The binder, a nanobody, covers a surface made mostly of loops on the asymmetrical bis(5'-nucleosyl)-tetraphosphatase from Amygdalobacter, along with the edges of nearby strands and a helix.

Target sequence: MAREKSCGAIAFTCLNGVRYYVIVQQIDGHHGFPKGHVEGDESEIMTAMREIKEETGLEPKIMHGFRYEDSYLLPNKADTLKQVIYFLAEYSNQILVPQASEIKQIELLPYDEAYQRLEYYSLKRALHLAEHFLQTSK

Starting nanobody: QVQLQESGGGLVQPGGSLRLSCIASGRTSSLYAMGWFRQVPGKERTFVSGINLDNGNTYYVNSVKGRFTISRDRAKNTVYLQMNSLKPEDTAVYYCAAQSPDGGKYYWGQGTQVTVSS

Here is the predicted structure of the unmutated complex.
């Protein structure tokens, strides 16, 4: 069984009492959170922070106590298990600029709009759990 | 060290235009991004637009898309914000910001007032 692992984060900022989530649109059109493959001996958090910076220019702070895992078989690679780890990370007062050719655009969206924008139910679930985590951790 | 100097603010009628400039001086070769923020009294400073100094990619928040354009002049170490179709809700102090690669350190200008009123 071959394995691929990616790490990223549900990044957000709060402006005037409202939470806005960072939603990236890939070149193929689907929406998600910033993420990418683990390189070398990186920890999950190191991968997430590097990929967020590479895709958005952001350097958020990872919040303790949130780690979402999604695992699935890749449809186009025989016997390959894909694992994606998402952390939760907050930023403030940072320049946001989409990076590189693989990102079509980035949106800052409040919860309901972010939820509707995400096509895959696993990502909707991750976002839902993140929002509940933030609401109950106060 | 990097110093940022904004200019171009002023009073303008709704529907009008202004062009803000931000001149960077000092160790500008270490900067990888510049952008504009704005602040209304009693509110938090909010991001408006940014530009990646290496590849030229830009970003605009939804409230200014189609009305504002960020650009740069590499020879003058200057970033511009062309603001068209101005609305009263665009009234704010506009700050230029620059980000260095080391630890995400930010440099800020002193701000320039933009007032949109009839």
């Amino acid at each position: 069984m071959a394995r691929e692992k990616s790490c990223g984060a549900i990044a957000f900022t709060c402006l005037n009492g409202v939470r806005y989530y960072v939603i990236v649109q890939q070149i193929d059109g689907h929406h998600g959170f910033p993420k990418g493959h683990v390189e070398g001996d990186e920890s999950e958090i190191m991968t997430a922070m590097r990929e967020i910076k590479e895709e958005t220019g952001l350097e958020p702070k990872i919040m303790h106590g949130f780690r979402y895992e999604d695992s699935y078989l890749l449809p186009n690679k025989a016997d390959t298990l894909k694992q994606v780890i998402y952390f939760l990370a907050e930023y403030s007062n940072q320049i946001l600029v989409p990076q590189a050719s693989e990102i079509k655009q980035i949106e800052l969206l409040p919860y309901d709009e972010a939820y509707q924008r995400l096509e895959y139910y696993s990502l909707k679930r991750a976002l839902h759990l993140a929002e509940h985590f933030l609401q109950t951790s106060k | 060290q990097v110093q940022l100097q904004e200019s171009g603010g002023g009073l303008v009628q709704p529907g009008g235009s202004l062009r803000l400039s931000c001149i960077a001086s000092g160790r500008t070769s270490s900067l990888y991004a510049m952008g504009w923020f704005r602040q209304v009294p009693g509110k938090e400073r909010t991001f408006v637009s940014g530009i990646n100094l290496d590849n030229g990619n830009t970003y605009y928040v939804n409230s200014v898309k189609g009305r504002f354009t960020i650009s740069r002049d590499r020879a003058k170490n200057t970033v511009y914000l062309q603001m068209n179709s101005l609305k009263p809700e665009d009234t704010a102090v506009y700050y230029c910001a620059a980000q260095s690669p080391d630890g995400g350190k930010y440099y800020w200008g002193q701000g320039t007032q933009v007032t949109v009123s009839s």

Numbering runs sequentially along each chain, without an antibody scheme. The target's loop from Asn93 to Pro98 lies against the binder's Ala33, Phe37, Phe47, Tyr59 and Tyr106. The target's Lys53, Gly57 and Glu59 meet CDR1 and CDR3, while its Leu15 and Asn16 meet the framework. All structures and binding effects here are computed, and experiments would be needed to confirm them. Each mutant is compared with the baseline, the best design up to that point.

G103P replaces a CDR3 glycine that only grazes the target's Glu59. The mutation is computed to be strongly unfavorable. Proline makes no lasting contact, and the binder's Glu44 and Tyr59 lose hydrogen bonds to the target's Asn16 and Ile106. Such distant losses suggest that stiffening the loop shifts the whole binder.

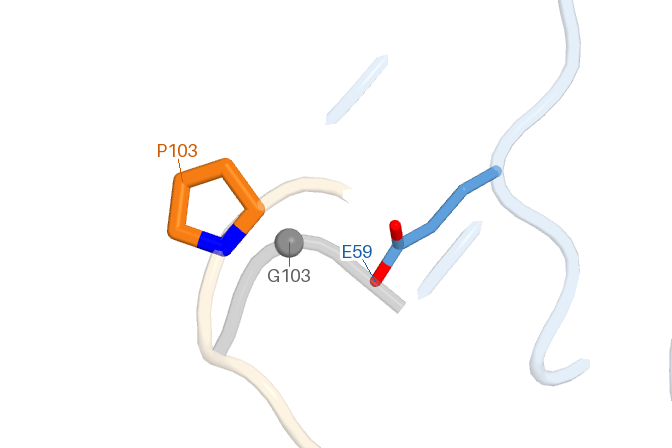
G103P beside the target's Glu59, with the old residue gray, the new one orange and the target blue. The close-ups each come from a single predicted structure, whose polar contacts are dashed; the text follows the consensus of the predictions, so the two can differ.

G104P alters the neighboring glycine, whose backbone hydrogen-bonds to the target's Glu59. Binding is predicted to weaken sharply, and the mutant has no reliable placement on the target. Proline lacks a backbone NH, but the likelier problem is a ring that restricts the shape of CDR3.

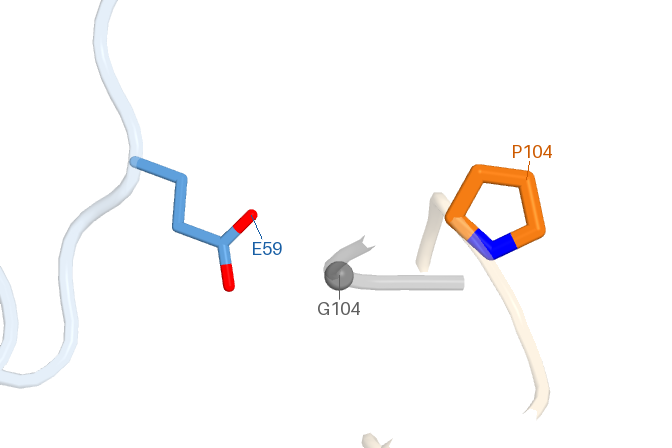
G104P superimposed on the baseline pose, with the target's Glu59.

Also in CDR3, Q99I changes a glutamine in light contact with the target's Gly57, Glu59 and Ile95. This is computed to be highly unfavorable, with no dependable binding mode. A branched hydrocarbon may be a poor match for the backbone and carboxylate nearby.

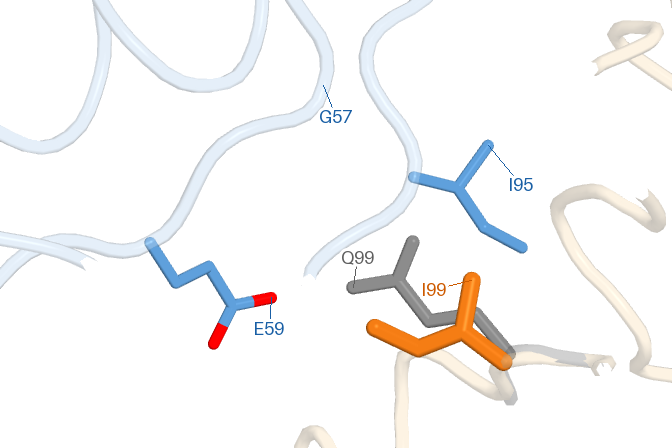
Q99I overlaid on the baseline pose, near the target's Gly57, Glu59 and Ile95.

D54K reverses the charge of a CDR2 aspartate that has no consistent target contact. It is predicted to strengthen binding and enters the baseline. Lysine makes no consistent contact either. Elsewhere, the binder's Glu44 gains a hydrogen bond to the backbone of the target's Asn16, and its Tyr32 loses one to the target's Gly57. These contacts do not explain the gain, though longer-range electrostatics might contribute.

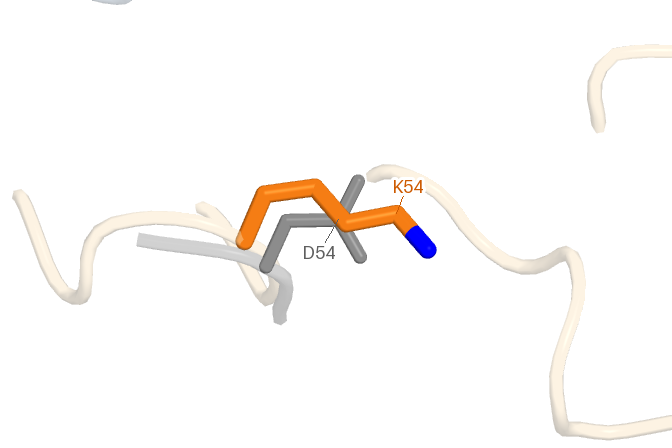
D54K, with no target residue near enough to draw.

N52S shortens a CDR2 asparagine that rests against the target's Val97. The change is computed to be favorable and is kept alongside D54K. Serine retains that contact and adds a hydrogen bond to the target's Gln99, while packing against the target's Pro98 passes from the binder's Tyr59 to its Asn57. The smaller polar side chain probably fits this loop more closely.

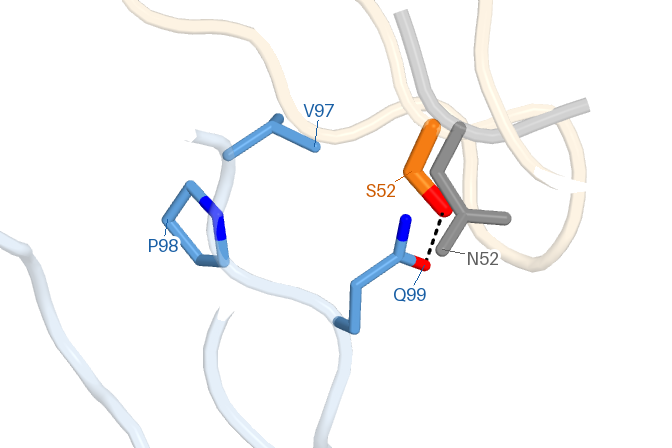
N52S with the target's Val97, Pro98 and Gln99.

At the base of CDR3, A97I enlarges an alanine that just reaches the target's Ile95. The prediction is weaker binding. Isoleucine does pack against Ile95, and the binder's Tyr32, Tyr106 and Trp108 gain contacts with the target's Gly57, Gln94 and Asn93, respectively. However, Ile95 loses its packing with the binder's Phe37 and its backbone bond to Tyr106, and the binder's Gly104 releases the target's Glu59. The added bulk seems to displace more useful interactions.

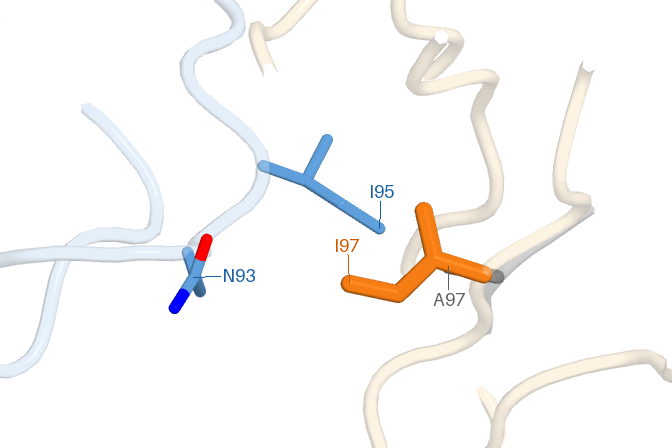
A97I with the target's Asn93 and Ile95.

M34F swaps a CDR1 methionine that brushes the target's Ile95. Predicted binding is essentially unchanged, so methionine stays. Phenylalanine makes the same faint contact, probably because this side chain usually points into the nanobody's core.

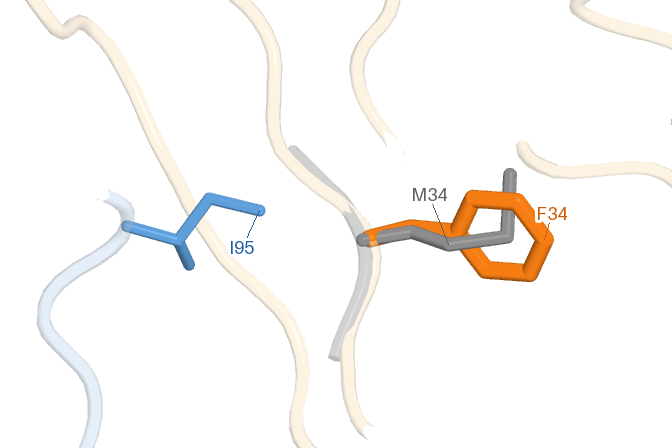
M34F near the target's Ile95.

Y106W replaces the CDR3 tyrosine that lies against the target's Gln94 and Ile95 and hydrogen-bonds to the Ile95 backbone. The mutation is predicted to weaken binding greatly, leaving the binder's position uncertain. Tryptophan is larger and has no hydroxyl, so it likely cannot reproduce tyrosine's combination of fit and bonding.

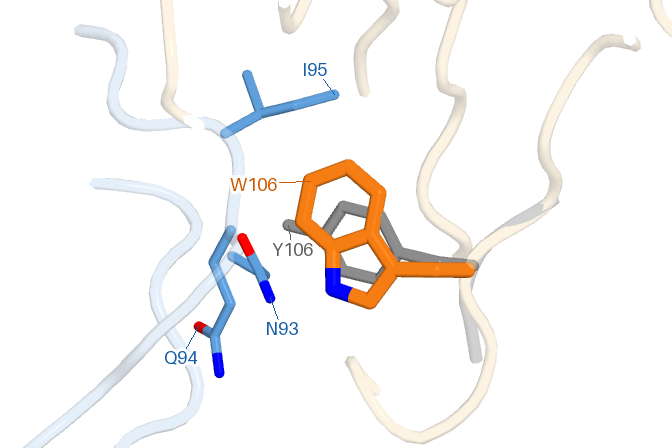
Y106W superimposed on the baseline pose, with the target's Asn93, Gln94 and Ile95.

Q99R changes the binder's Gln99, which in the present baseline hydrogen-bonds to the target's Glu59 and Gly57 backbone. It is computed to be unfavorable. Arginine keeps the Gly57 bond, packs against Glu59 and forms a salt bridge with it, but the binder's Gly104 loses its own bond to that glutamate. The long side chain may disturb CDR3 more than the charge pair repays. Neither isoleucine nor arginine matches the compact, neutral amide.

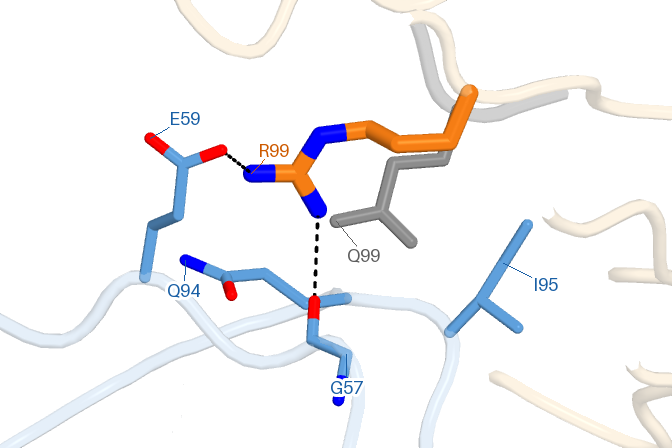
Q99R among the target's Gly57, Glu59, Gln94 and Ile95.

In CDR2, T58V removes the hydroxyl of a threonine at the fringe of the target's Val97 and Pro98. The computed effect is neutral, and the baseline stands. Valine has a similar shape and the same marginal contacts, suggesting that the hydroxyl contributes little.

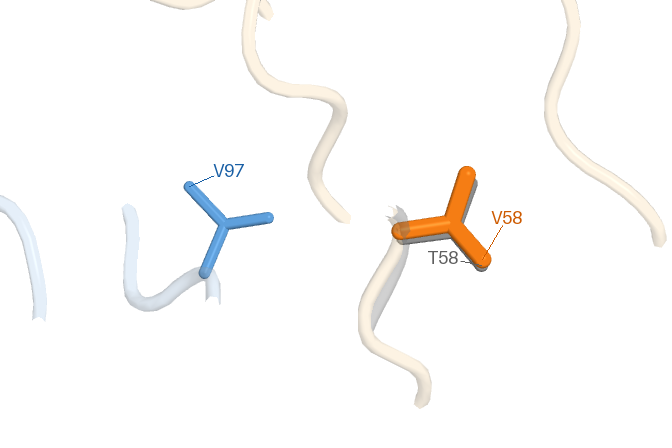
T58V near the target's Val97.

Y32W enlarges a CDR1 tyrosine that packs against the target's Lys53 and Gln99 and hydrogen-bonds to the Lys53 backbone. Binding is predicted to stay about level, and tyrosine is retained. Tryptophan still lies against Lys53 but loses the bond to it, and now meets the target's Gln99 through a backbone hydrogen bond. Either ring appears able to cover the lysine.

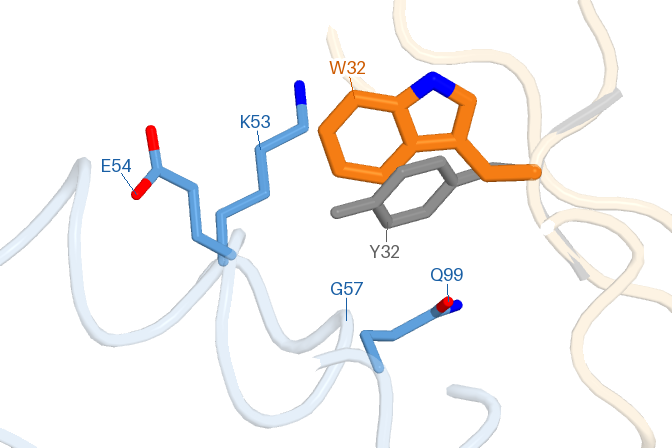
Y32W with the target's Lys53, Glu54, Gly57 and Gln99.

Y59M replaces a CDR2 tyrosine seated on the target's Leu96, Val97 and Ile106. This mutation is predicted to strengthen binding, and it joins D54K and N52S in the baseline. Methionine keeps all three contacts and extends to the target's Glu107. A flexible nonpolar chain probably follows this uneven aliphatic patch better than a flat ring does.

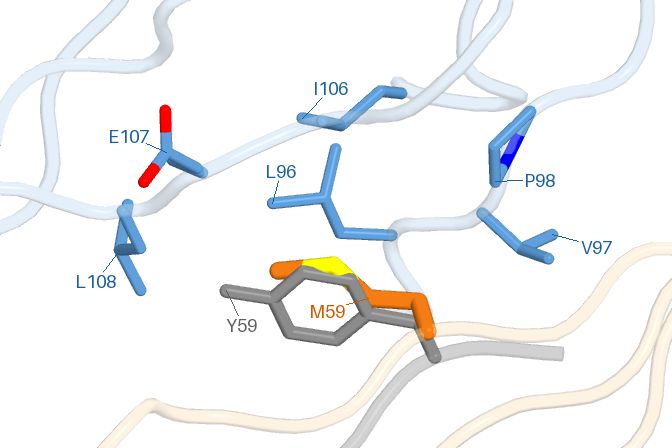
Y59M with the target's Leu96, Val97, Pro98, Ile106, Glu107 and Leu108.

G35E adds an acidic side chain to a CDR1 glycine in slight contact with the target's Ile95. The computed result is very unfavorable, and no convincing complex emerges. Glutamate would likely crowd the isoleucine and bury a charge in nonpolar surroundings.

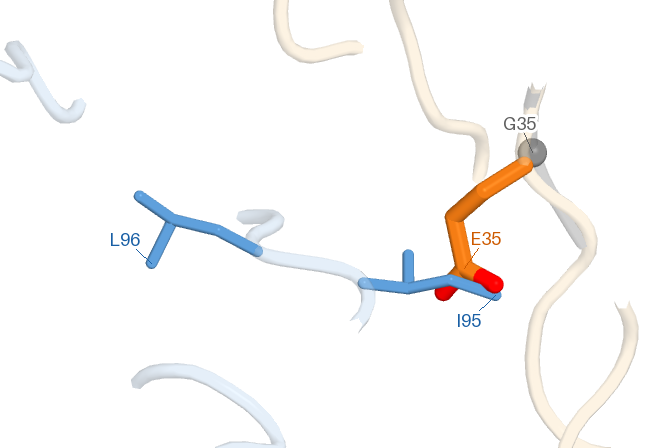
G35E overlaid on the baseline pose, with the target's Ile95 and Leu96.

N55G removes a CDR2 side chain that hydrogen-bonds to the backbone of the target's Gln99. Little changes in predicted binding, and the mutation is not carried forward. Glycine has no persistent contact, so the bond seems dispensable, perhaps because water can replace it.

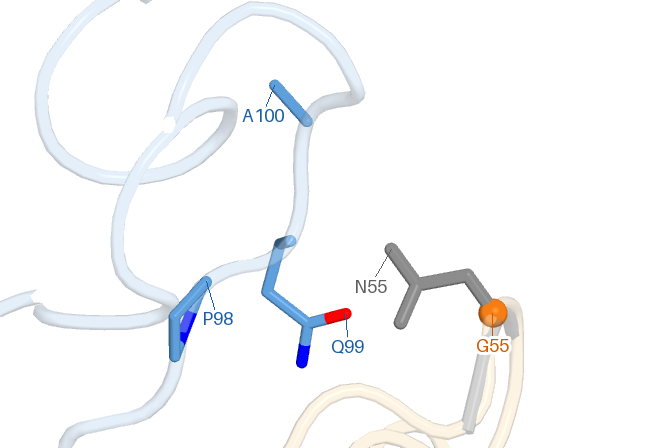
N55G beside the target's Pro98, Gln99 and Ala100.

G104K puts lysine at the CDR3 glycine whose backbone bonds to the target's Glu59. It is computed to be about neutral, and glycine remains. The bond disappears, and lysine only skims Glu59 without forming a salt bridge. The position apparently has room for a long side chain, and the bond alone is not decisive.

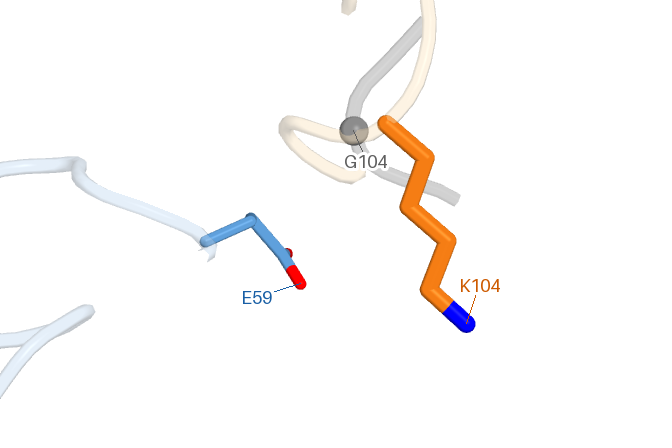
G104K next to the target's Glu59.

G104A adds just a methyl group to the same glycine, again at its backbone bond to the target's Glu59. Predicted binding holds steady, so the baseline does not change. Alanine preserves the bond. Since both alanine and lysine are tolerated, proline's penalty most plausibly comes from its constraint on the backbone.

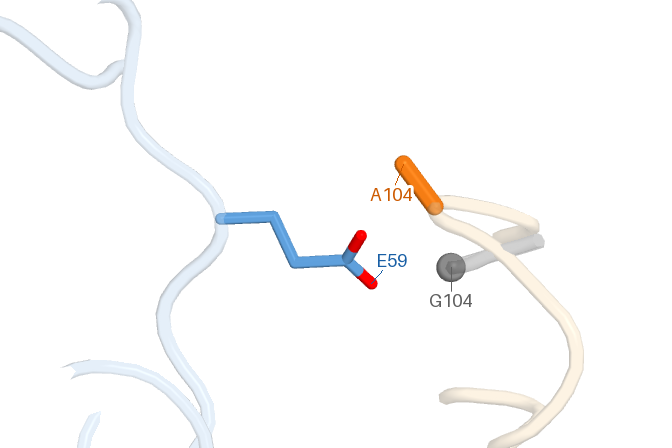
G104A next to the target's Glu59.

The best design overall carries N52S, D54K and Y59M, all in CDR2. It is predicted to bind much more strongly than the starting nanobody, with a confidently modelled interface.

Final nanobody: QVQLQESGGGLVQPGGSLRLSCIASGRTSSLYAMGWFRQVPGKERTFVSGISLKNGNTMYVNSVKGRFTISRDRAKNTVYLQMNSLKPEDTAVYYCAAQSPDGGKYYWGQGTQVTVSS

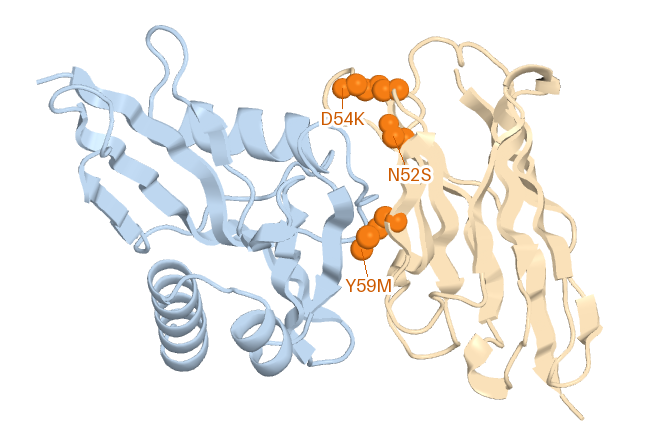
The final complex, with the target pale blue, the binder pale orange and the side chains that differ from the start as orange spheres.

The predictions favor a binder that encloses the target's Ile95 without crowding it. The binder's Ala33, Phe37, Phe47 and Tyr106 supply that packing, with tyrosine also bonding to the Ile95 backbone, and the small Gly35 and Ala97 leave room. Along the rest of that target loop, they favor flexible, nonpolar Met59 over the target's Leu96, Val97 and Ile106, and small, polar Ser52 to reach the target's Gln99. Lysine is preferred to aspartate at binder position 54, despite making no stable contact.

On the polar side, the models favor the binder's neutral Gln99 facing the target's Gly57 and Glu59, and accept either tyrosine or tryptophan at binder position 32 near the target's Lys53. The framework's Lys43, Glu44 and Thr46 hold the edge at the target's Leu15 and Asn16, though they remain untested. Binder positions 34, 55 and 58 tolerate the changes tried without gaining from them. The predictions argue against proline at binder positions 103 and 104, isoleucine or arginine at 99, and added bulk or buried charge around the target's Ile95.